Reading mutations in a nanobody against a Methanosarcina zinc-binding protein

The target, a zinc-binding protein from Methanosarcina or possibly one domain of it: MPESKSSSSDGTVLIFPCAGATNLGQLSTRLGIEMENRGLGTFKCTSGIGSQRSDFLIAAARCDKIIAIDGCDFNCSMKMLRRAGFEADRHIILTRELGMKLNRELNVPDTLLSESIEKLADKL

The starting nanobody: QVQLVETGGGLVQPGGSLRLSCTASGFTIKTHVLTWYRQAPGKQRELVAVISKDSKKINYTDSVRGRFTISRDNTKNMVYLQMNSLKPEDTAVYYCNVGELDSWGQGTQVTVSS

The two are predicted to dock like this:
Amino acid sequence: MPESKSSSSDGTVLIFPCAGATNLGQLSTRLGIEMENRGLGTFKCTSGIGSQRSDFLIAAARCDKIIAIDGCDFNCSMKMLRRAGFEADRHIILTRELGMKLNRELNVPDTLLSESIEKLADKL
Amino acid sequence: QVQLVETGGGLVQPGGSLRLSCTASGFTIKTHVLTWYRQAPGKQRELVAVISKDSKKINYTDSVRGRFTISRDNTKNMVYLQMNSLKPEDTAVYYCNVGELDSWGQGTQVTVSS
């Protein structure tokens, strides 16, 4: 009796990456996708919060936990959430957590994604 | 028989105030996200305010932020919208809802005119 598809997308955990135009901004998106693939939450379009889409705002109000992933200290994801009246239960800043600097390498290597997931496991 | 009934609308001058009420029946609001929407003539229905079940997460559309306040009373099974500093552009039919339910009540008309 596989109800498997509905349960894998039933995250009470929503994940909002910044999706910025840097190596770690792109990594934030890749992490959100990988977390969803692993059943750790539902990847959400952060710009839907910033643009005040009703379905995204209602989902954020309903969920049990919000994870914001920012590539750097500018905190675009967290700022969009806060403007909409939400705090994140977990706020991950990739420059700080990974000890990495920003650059324009937009194609995130699979090895960086894998290493990042392992290092961040306790924060998720 | 889930029903949501909006009341409290009326005609008011610019700068005035109104308090809208929404009475829920057939279910308890305690476990639900509650919303107010509005629809002006010829426009699509738009979200005005959202309140989480514990009232700790509240969102307002930009045009009403600072002027409108959503609140809930779980013991009376009611949700409210306090509207202050009303403007003509606030003229609309206002609806309460449970999250983003497809079924709507009749709403309550708010008209802001001199």

The site centres on the target's helical residues Ser54, Leu57, Ile58, Ala60, Ala61 and Arg62, with Gln52, Cys63 and the stretch from Arg83 to Phe86 alongside. Numbering runs sequentially along each chain, without an antibody scheme. All structures and outcomes here are computed predictions, untested by experiment. Each design mutates the binder and is compared with the reference, the best design so far.

1. How does arginine in place of Ser52 rate: helpful, harmful or neutral? Result: very harmful, by prediction. This CDR2 serine rests against the target's Ala61, and with arginine the model finds no reliable binding pose. The spot probably lacks room for a long, charged side chain.

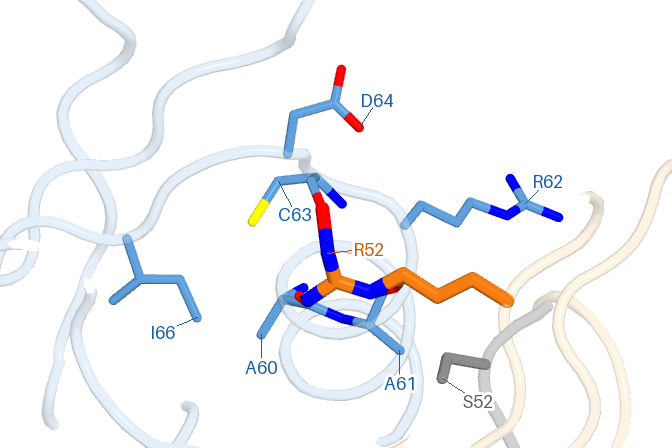
Arginine in place of Ser52 near target Ala61 and Arg62, with the old side chain gray, the new one orange and target residues blue. Here and below, any dashes link polar atoms that lie close in one sampled model; the text counts only contacts that most of the models share.

2. Which way, if any, does glutamine in place of Thr35 move binding? Result: sharply downward in the model. The binder's threonine packs against target Ile58, whereas the mutant has no dependable placement. A longer, polar amide may sit poorly against that hydrocarbon surface.

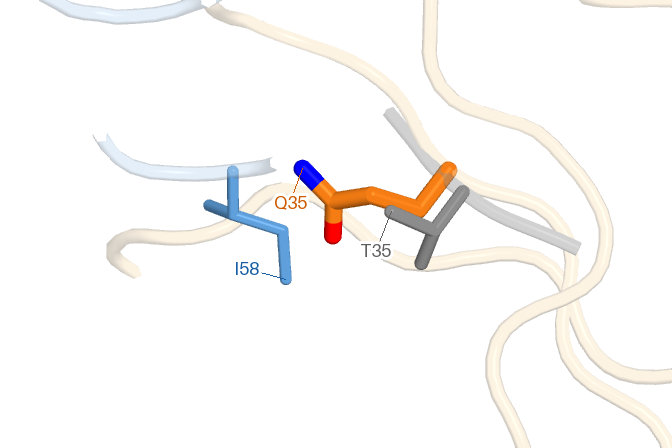
Glutamine in place of Thr35, beside target Ile58.

3. Do tyrosine in place of Lys57 and glutamate in place of Asn59 make a poorer binder? Result: yes, a far poorer one is predicted. In CDR2, Lys57 hydrogen-bonds to the backbone of target Ala60 and Cys63, and Asn59 to that of Ala84. No convincing complex emerges after the swap. Glutamate cannot donate to a backbone carbonyl and tyrosine lacks lysine's charge, so either could be responsible.

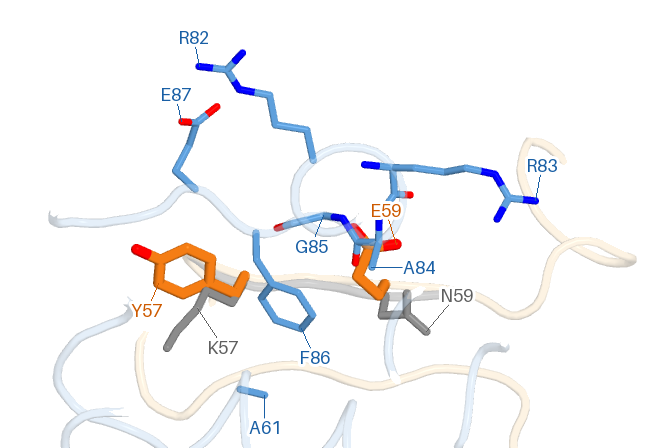
Tyrosine in place of Lys57 and glutamate in place of Asn59, overlaid on the earlier pose near target Ala61, Ala84 and Phe86.

4. Assume valine in place of Glu100. Is binding predicted to drop? Result: yes, steeply. The CDR3 glutamate hydrogen-bonds to target Ser54 and lies against Asp55 and Ile58. Valine leaves the pose uncertain, which suggests that hydrophobic bulk cannot replace the polar group.

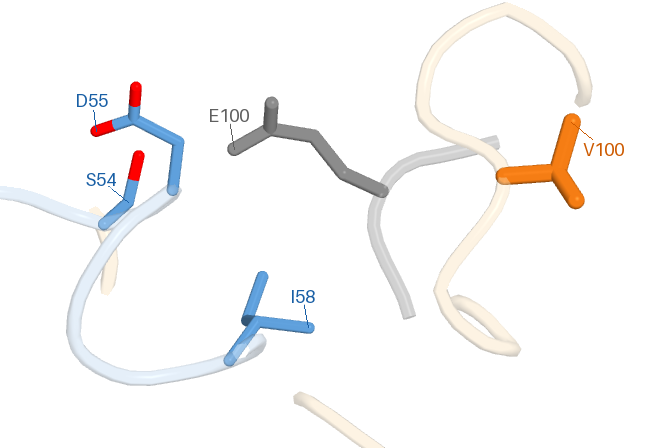
Valine in place of Glu100, overlaid on the earlier pose near target Ser54, Asp55 and Ile58.

5. Would skipping isoleucine in place of Thr35 with histidine in place of Glu100 mean missing a better binder? Result: no, predicted binding declines greatly. Both original residues touch target Ile58, and the double mutant docks unreliably. Added bulk at 35 and lost charge at 100 are both plausible causes.

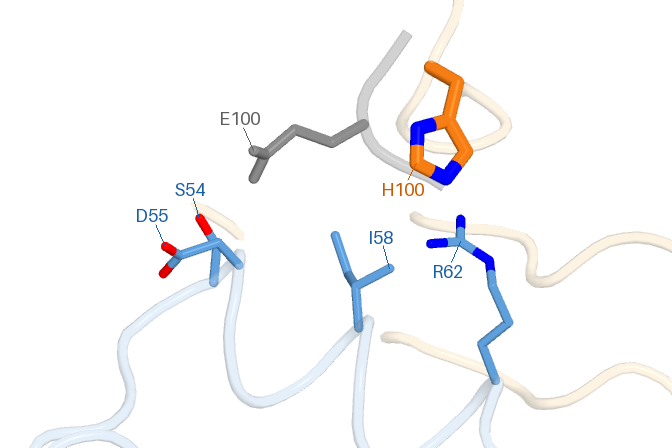
Histidine in place of Glu100, overlaid on the earlier pose near target Ser54, Asp55, Ile58 and Arg62.

6. Does asparagine in place of the binder's Ile58 help, hurt or do neither? Result: it hurts badly in the prediction. This CDR2 residue only grazes target Ala84 and Gly85, so its contacts do not explain why no trustworthy pose remains. It may support its neighbours at 57 and 59.

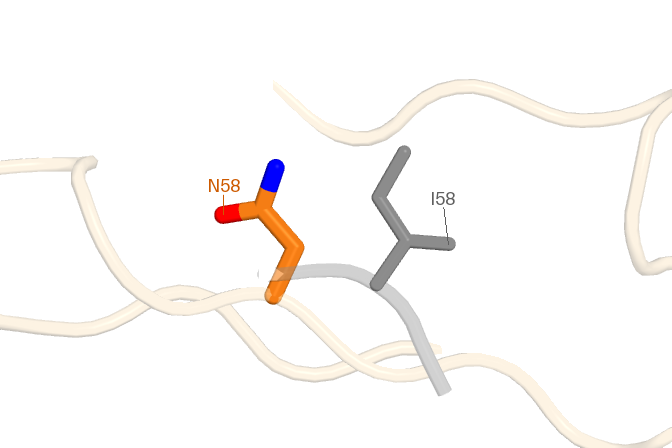
Asparagine in place of binder Ile58, with no target residue close enough to draw.

7. In what direction do asparagine in place of Thr31 and arginine in place of Lys57 move binding? Result: upward, as modelled. Position 31 in CDR1 has no stable target contact before or after. Arg57 keeps the backbone hydrogen bonds to target Ala60 and Cys63, adds packing on Cys63 and Ile66, and forms a salt bridge with Asp89. Meanwhile, binder Glu100 leaves target Asp55 and Ile58 to pair with Arg62. Arginine's reach is the likelier explanation, though the mutations are not separated. Both enter the reference.

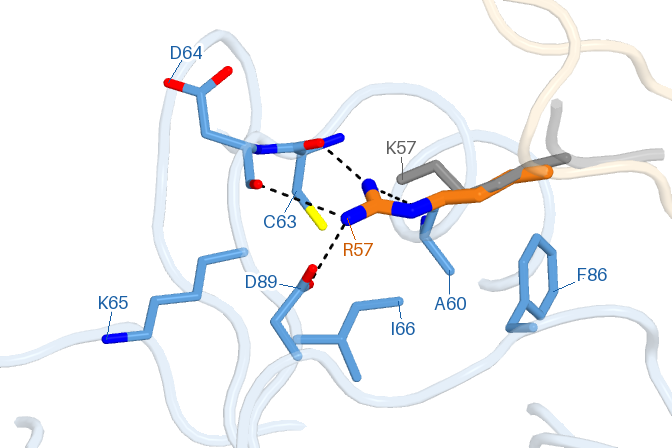
Arginine in place of Lys57, among target Ala60, Cys63, Ile66, Phe86 and Asp89.

8. Is the design with leucine in place of Ile29 and tyrosine in place of His32 a poorer binder? Result: yes, it is predicted to be poorer. Neither CDR1 position holds a lasting target contact in either version, and binder Val50 actually gains packing on target Ala61. The contacts leave this decline unexplained.

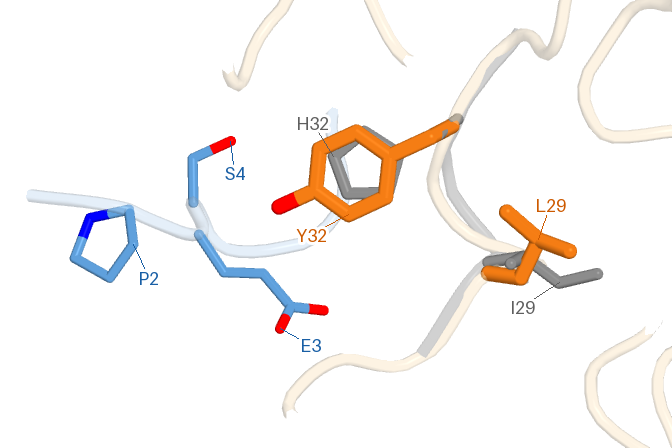
Leucine in place of Ile29 and tyrosine in place of His32, near target Pro2, Glu3 and Ser4, with the old binder overlaid on the new pose.

9. Suppose we put aspartate in place of Glu100. Is binding expected to fall? Result: no, it is expected to rise. The shorter acid gives up the salt bridge with target Arg62 and packs against Ile58. It may fit more snugly while keeping the charge that valine and histidine lack. Asp100 joins the reference.

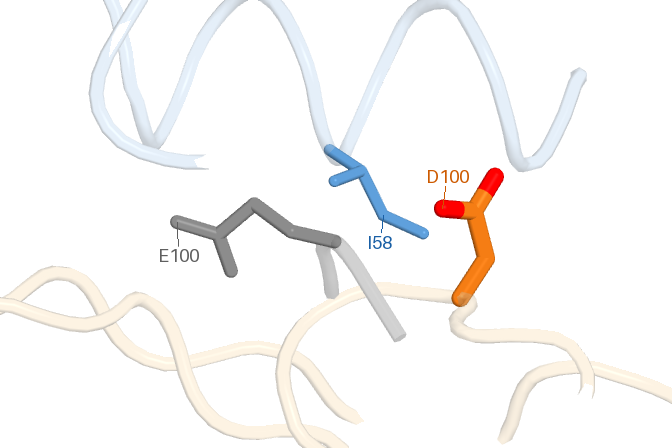
Aspartate in place of Glu100 beside target Ile58, with the old binder overlaid on the new pose.

10. Would passing over phenylalanine in place of binder Ile58 with alanine in place of Val98 cost us a better binder? Result: no, computed binding is far weaker. Ile58 only brushes target Ala84 and Gly85, and Val98 in CDR3 only brushes Pro2. Such faint contacts cannot account for the loss of a credible pose; the nanobody's own packing may be disturbed.

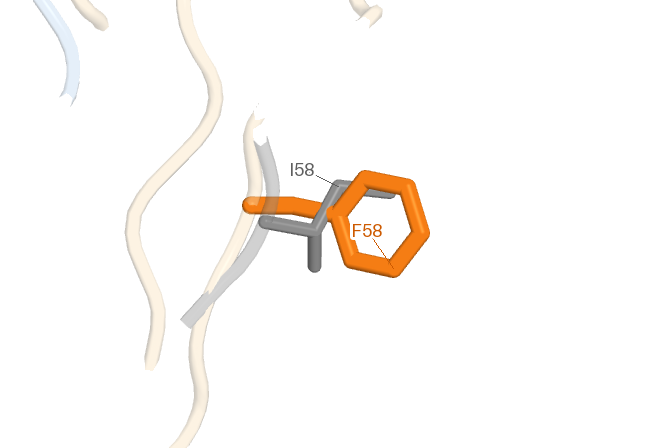
Phenylalanine in place of binder Ile58, with no target residue near enough to show.

11. How would you rate glutamine in place of Thr35 with glycine in place of Ser52? Result: strongly harmful in the model. The original residues pack on target Ile58 and Ala61 respectively, and the mutant finds no settled position. Glutamine is already damaging alone in design 2, so this says little about glycine.

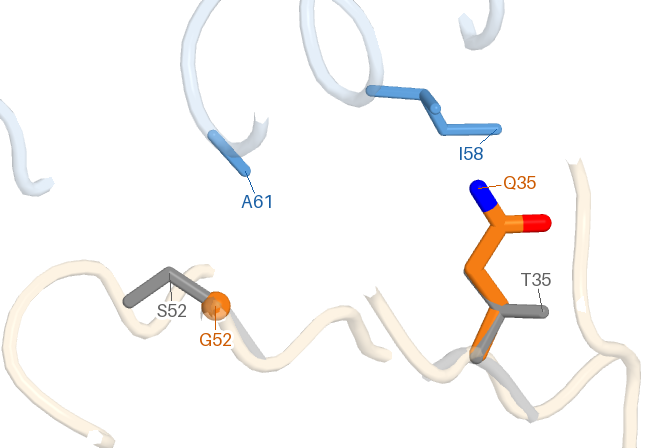
Glutamine in place of Thr35 and glycine in place of Ser52, overlaid on the earlier pose near target Ile58 and Ala61.

12. Which way does serine in place of Thr28 shift binding? Result: neither way; the prediction stays about level. Neither side chain engages the target consistently, so losing a methyl group in this part of CDR1 appears to matter little. The reference keeps threonine.

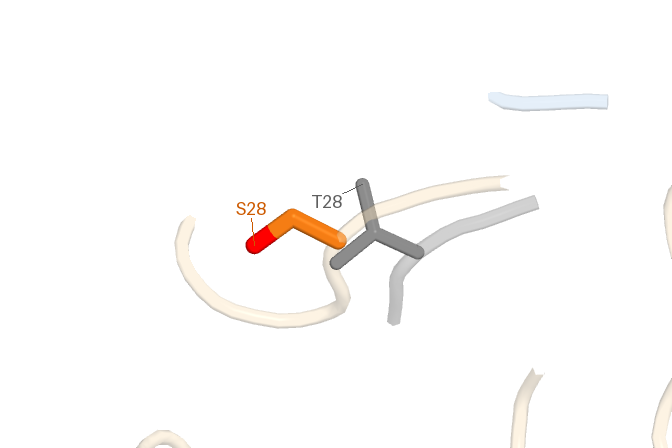
Serine in place of Thr28, with no target residue within drawing range.

13. Does glutamate in place of Arg57 give a poorer binder? Result: yes, far poorer by prediction. Arginine donates hydrogen bonds to the target backbone at Ala60 and Cys63 and pairs with Asp89. Glutamate yields no reliable complex, probably because it brings negative charge to a spot rich in oxygen atoms.

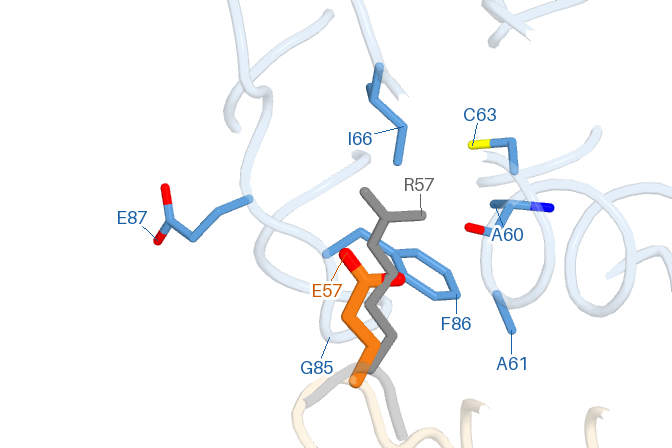
Glutamate in place of Arg57, overlaid on the earlier pose near target Ala60, Cys63, Ile66 and Phe86.

14. Assume leucine in place of Arg57. Does modelled binding drop? Result: yes, severely. Leucine could in principle imitate arginine's packing on target Ala61, Ile66 and Phe86, but offers neither side-chain hydrogen bonds nor a salt bridge. The pose becomes doubtful, suggesting that packing alone is insufficient.

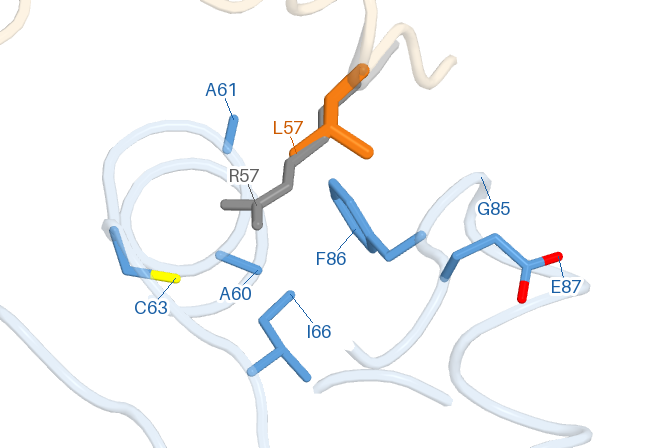
Leucine in place of Arg57, overlaid on the earlier pose near target Ala61, Ile66 and Phe86.

15. Would omitting lysine in place of His32 with aspartate in place of Val50 mean missing a better binder? Result: no, expected binding falls a long way. His32 skims target Pro2, while Val50 in CDR2 lightly touches Leu57, Ile58 and Ala61. The mutant has no dependable pose. Burying an acid against that nonpolar patch is a likely penalty, though lysine may contribute.

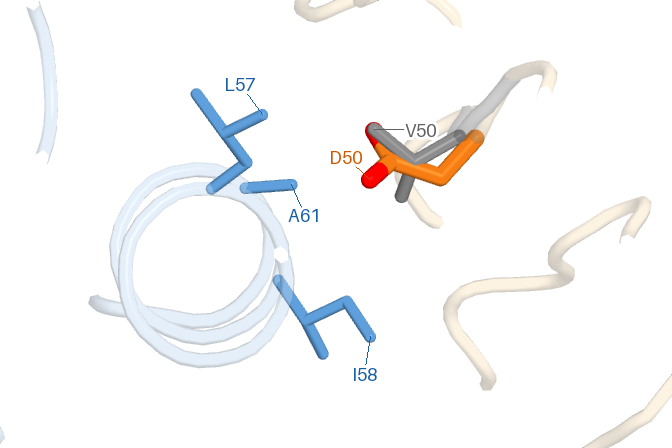
Aspartate in place of Val50, overlaid on the earlier pose near target Leu57, Ile58 and Ala61.

16. Are tyrosine in place of His32 and lysine in place of Arg57 helpful, harmful or neutral together? Result: harmful, the model predicts. Tyr32 gains a hydrogen bond to the backbone of target Pro2. Lys57 bonds to the backbone of Ala60, Ala61 and Cys63, but loses Ile66 and the Asp89 salt bridge. This fits an advantage for arginine, although Tyr32 also appears in the weaker design 8.

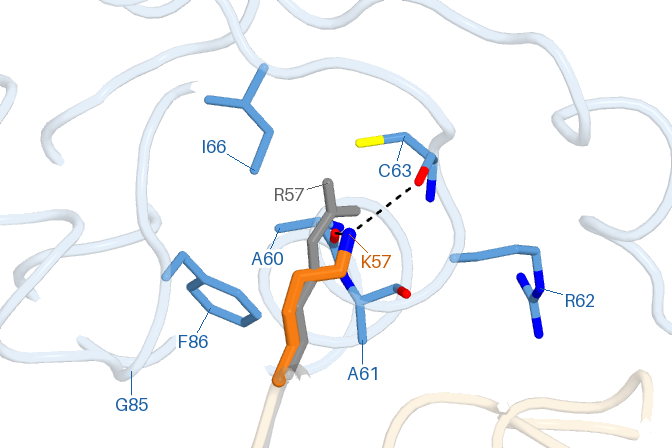
Lysine in place of Arg57, near target Ala60, Ala61, Cys63 and Ile66.

17. In what direction does arginine in place of Gly99 take binding? Result: far downward, as computed. The CDR3 glycine scarcely reaches target Ile58 and Arg62. Arginine packs on Ile58, but the neighbouring Asp100 loses its own contact there. The large side chain may crowd the loop, and it puts positive charge near target Arg62.

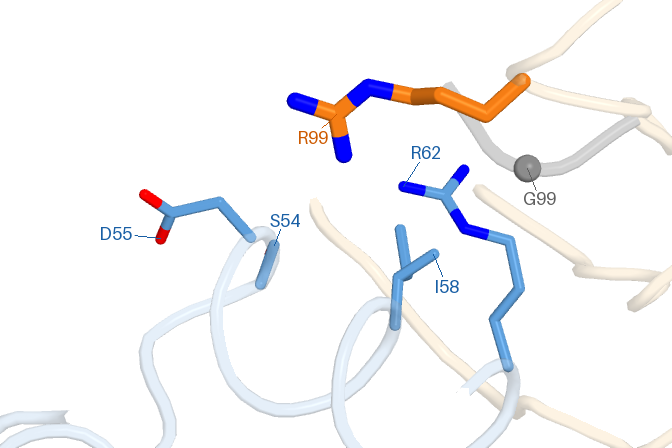
Arginine in place of Gly99, near target Ser54, Asp55, Ile58 and Arg62.

18. Is the binder poorer with leucine in place of Val50? Result: no, it is predicted to be better. Valine only just reaches the target's nonpolar patch, whereas leucine packs against Leu57 and Ile58. The extra carbon probably fills a gap, outweighing the contact that binder Leu47 loses with target Leu57. Leu50 is carried into the reference.

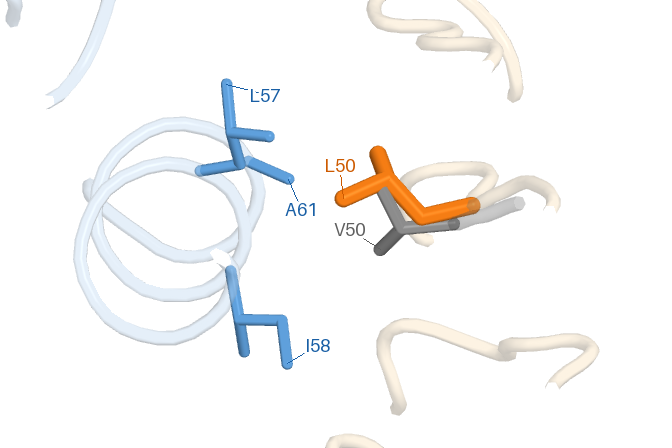
Leucine in place of Val50, beside target Leu57, Ile58 and Ala61.

19. Suppose we put glycine in place of Asn59 and isoleucine in place of Leu101. Is binding predicted to drop? Result: yes, it is. Asn59 hydrogen-bonds to target Gln52 and the Ala84 backbone and packs on Leu57; glycine retains only a faint touch on Ala84. Ile101 in CDR3 grazes target Lys5, where leucine has no regular contact. Binder Leu47, Leu50 and Arg65 gain contacts with target Leu57, Phe86 and Arg83 respectively, evidently without compensating. Losing asparagine is the likelier cause, but it is not isolated.

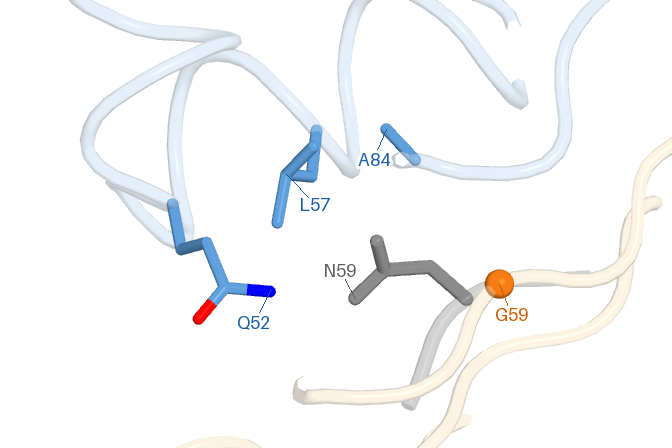
Glycine in place of Asn59, near target Gln52, Leu57 and Ala84.

The best overall is design 18, which carries Asn31, Leu50, Arg57 and Asp100. It is predicted to bind far better than the starting nanobody, and its interface is modelled with confidence.

Its sequence: QVQLVETGGGLVQPGGSLRLSCTASGFTIKNHVLTWYRQAPGKQRELVALISKDSKRINYTDSVRGRFTISRDNTKNMVYLQMNSLKPEDTAVYYCNVGDLDSWGQGTQVTVSS

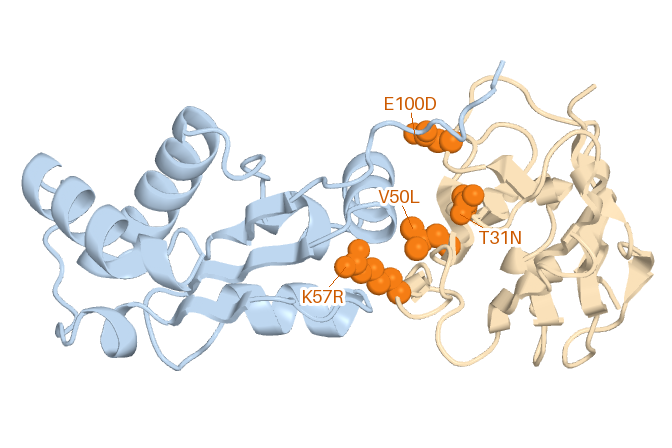
The final complex, with the target pale blue, the binder pale orange and side chains that differ from the start as orange spheres.

The predictions favor a close fit over the target's nonpolar helix face, bordered by polar anchors. Binder Leu50 covers target Leu57 and Ile58, while compact Val33, Thr35 and Ser52 rest on Ile58, Ala61 and Arg62, and framework Leu47 meets Ser54. Position 57 is best served by a long, positive hydrogen-bond donor, with arginine reaching both the target backbone and Asp89. Asn59 supplies an amide for target Gln52 and Ala84, and the backbone of binder Tyr60 also bonds to Gln52. Position 100 prefers a short acid.

The predictions argue against long side chains at binder positions 35, 52 and 99, glutamate or leucine at 57, and valine at 100. Less certainly, they discourage an acid at 50 and replacing Asn59 or His32. They also favor keeping the binder's Ile58, even though it hardly meets the target.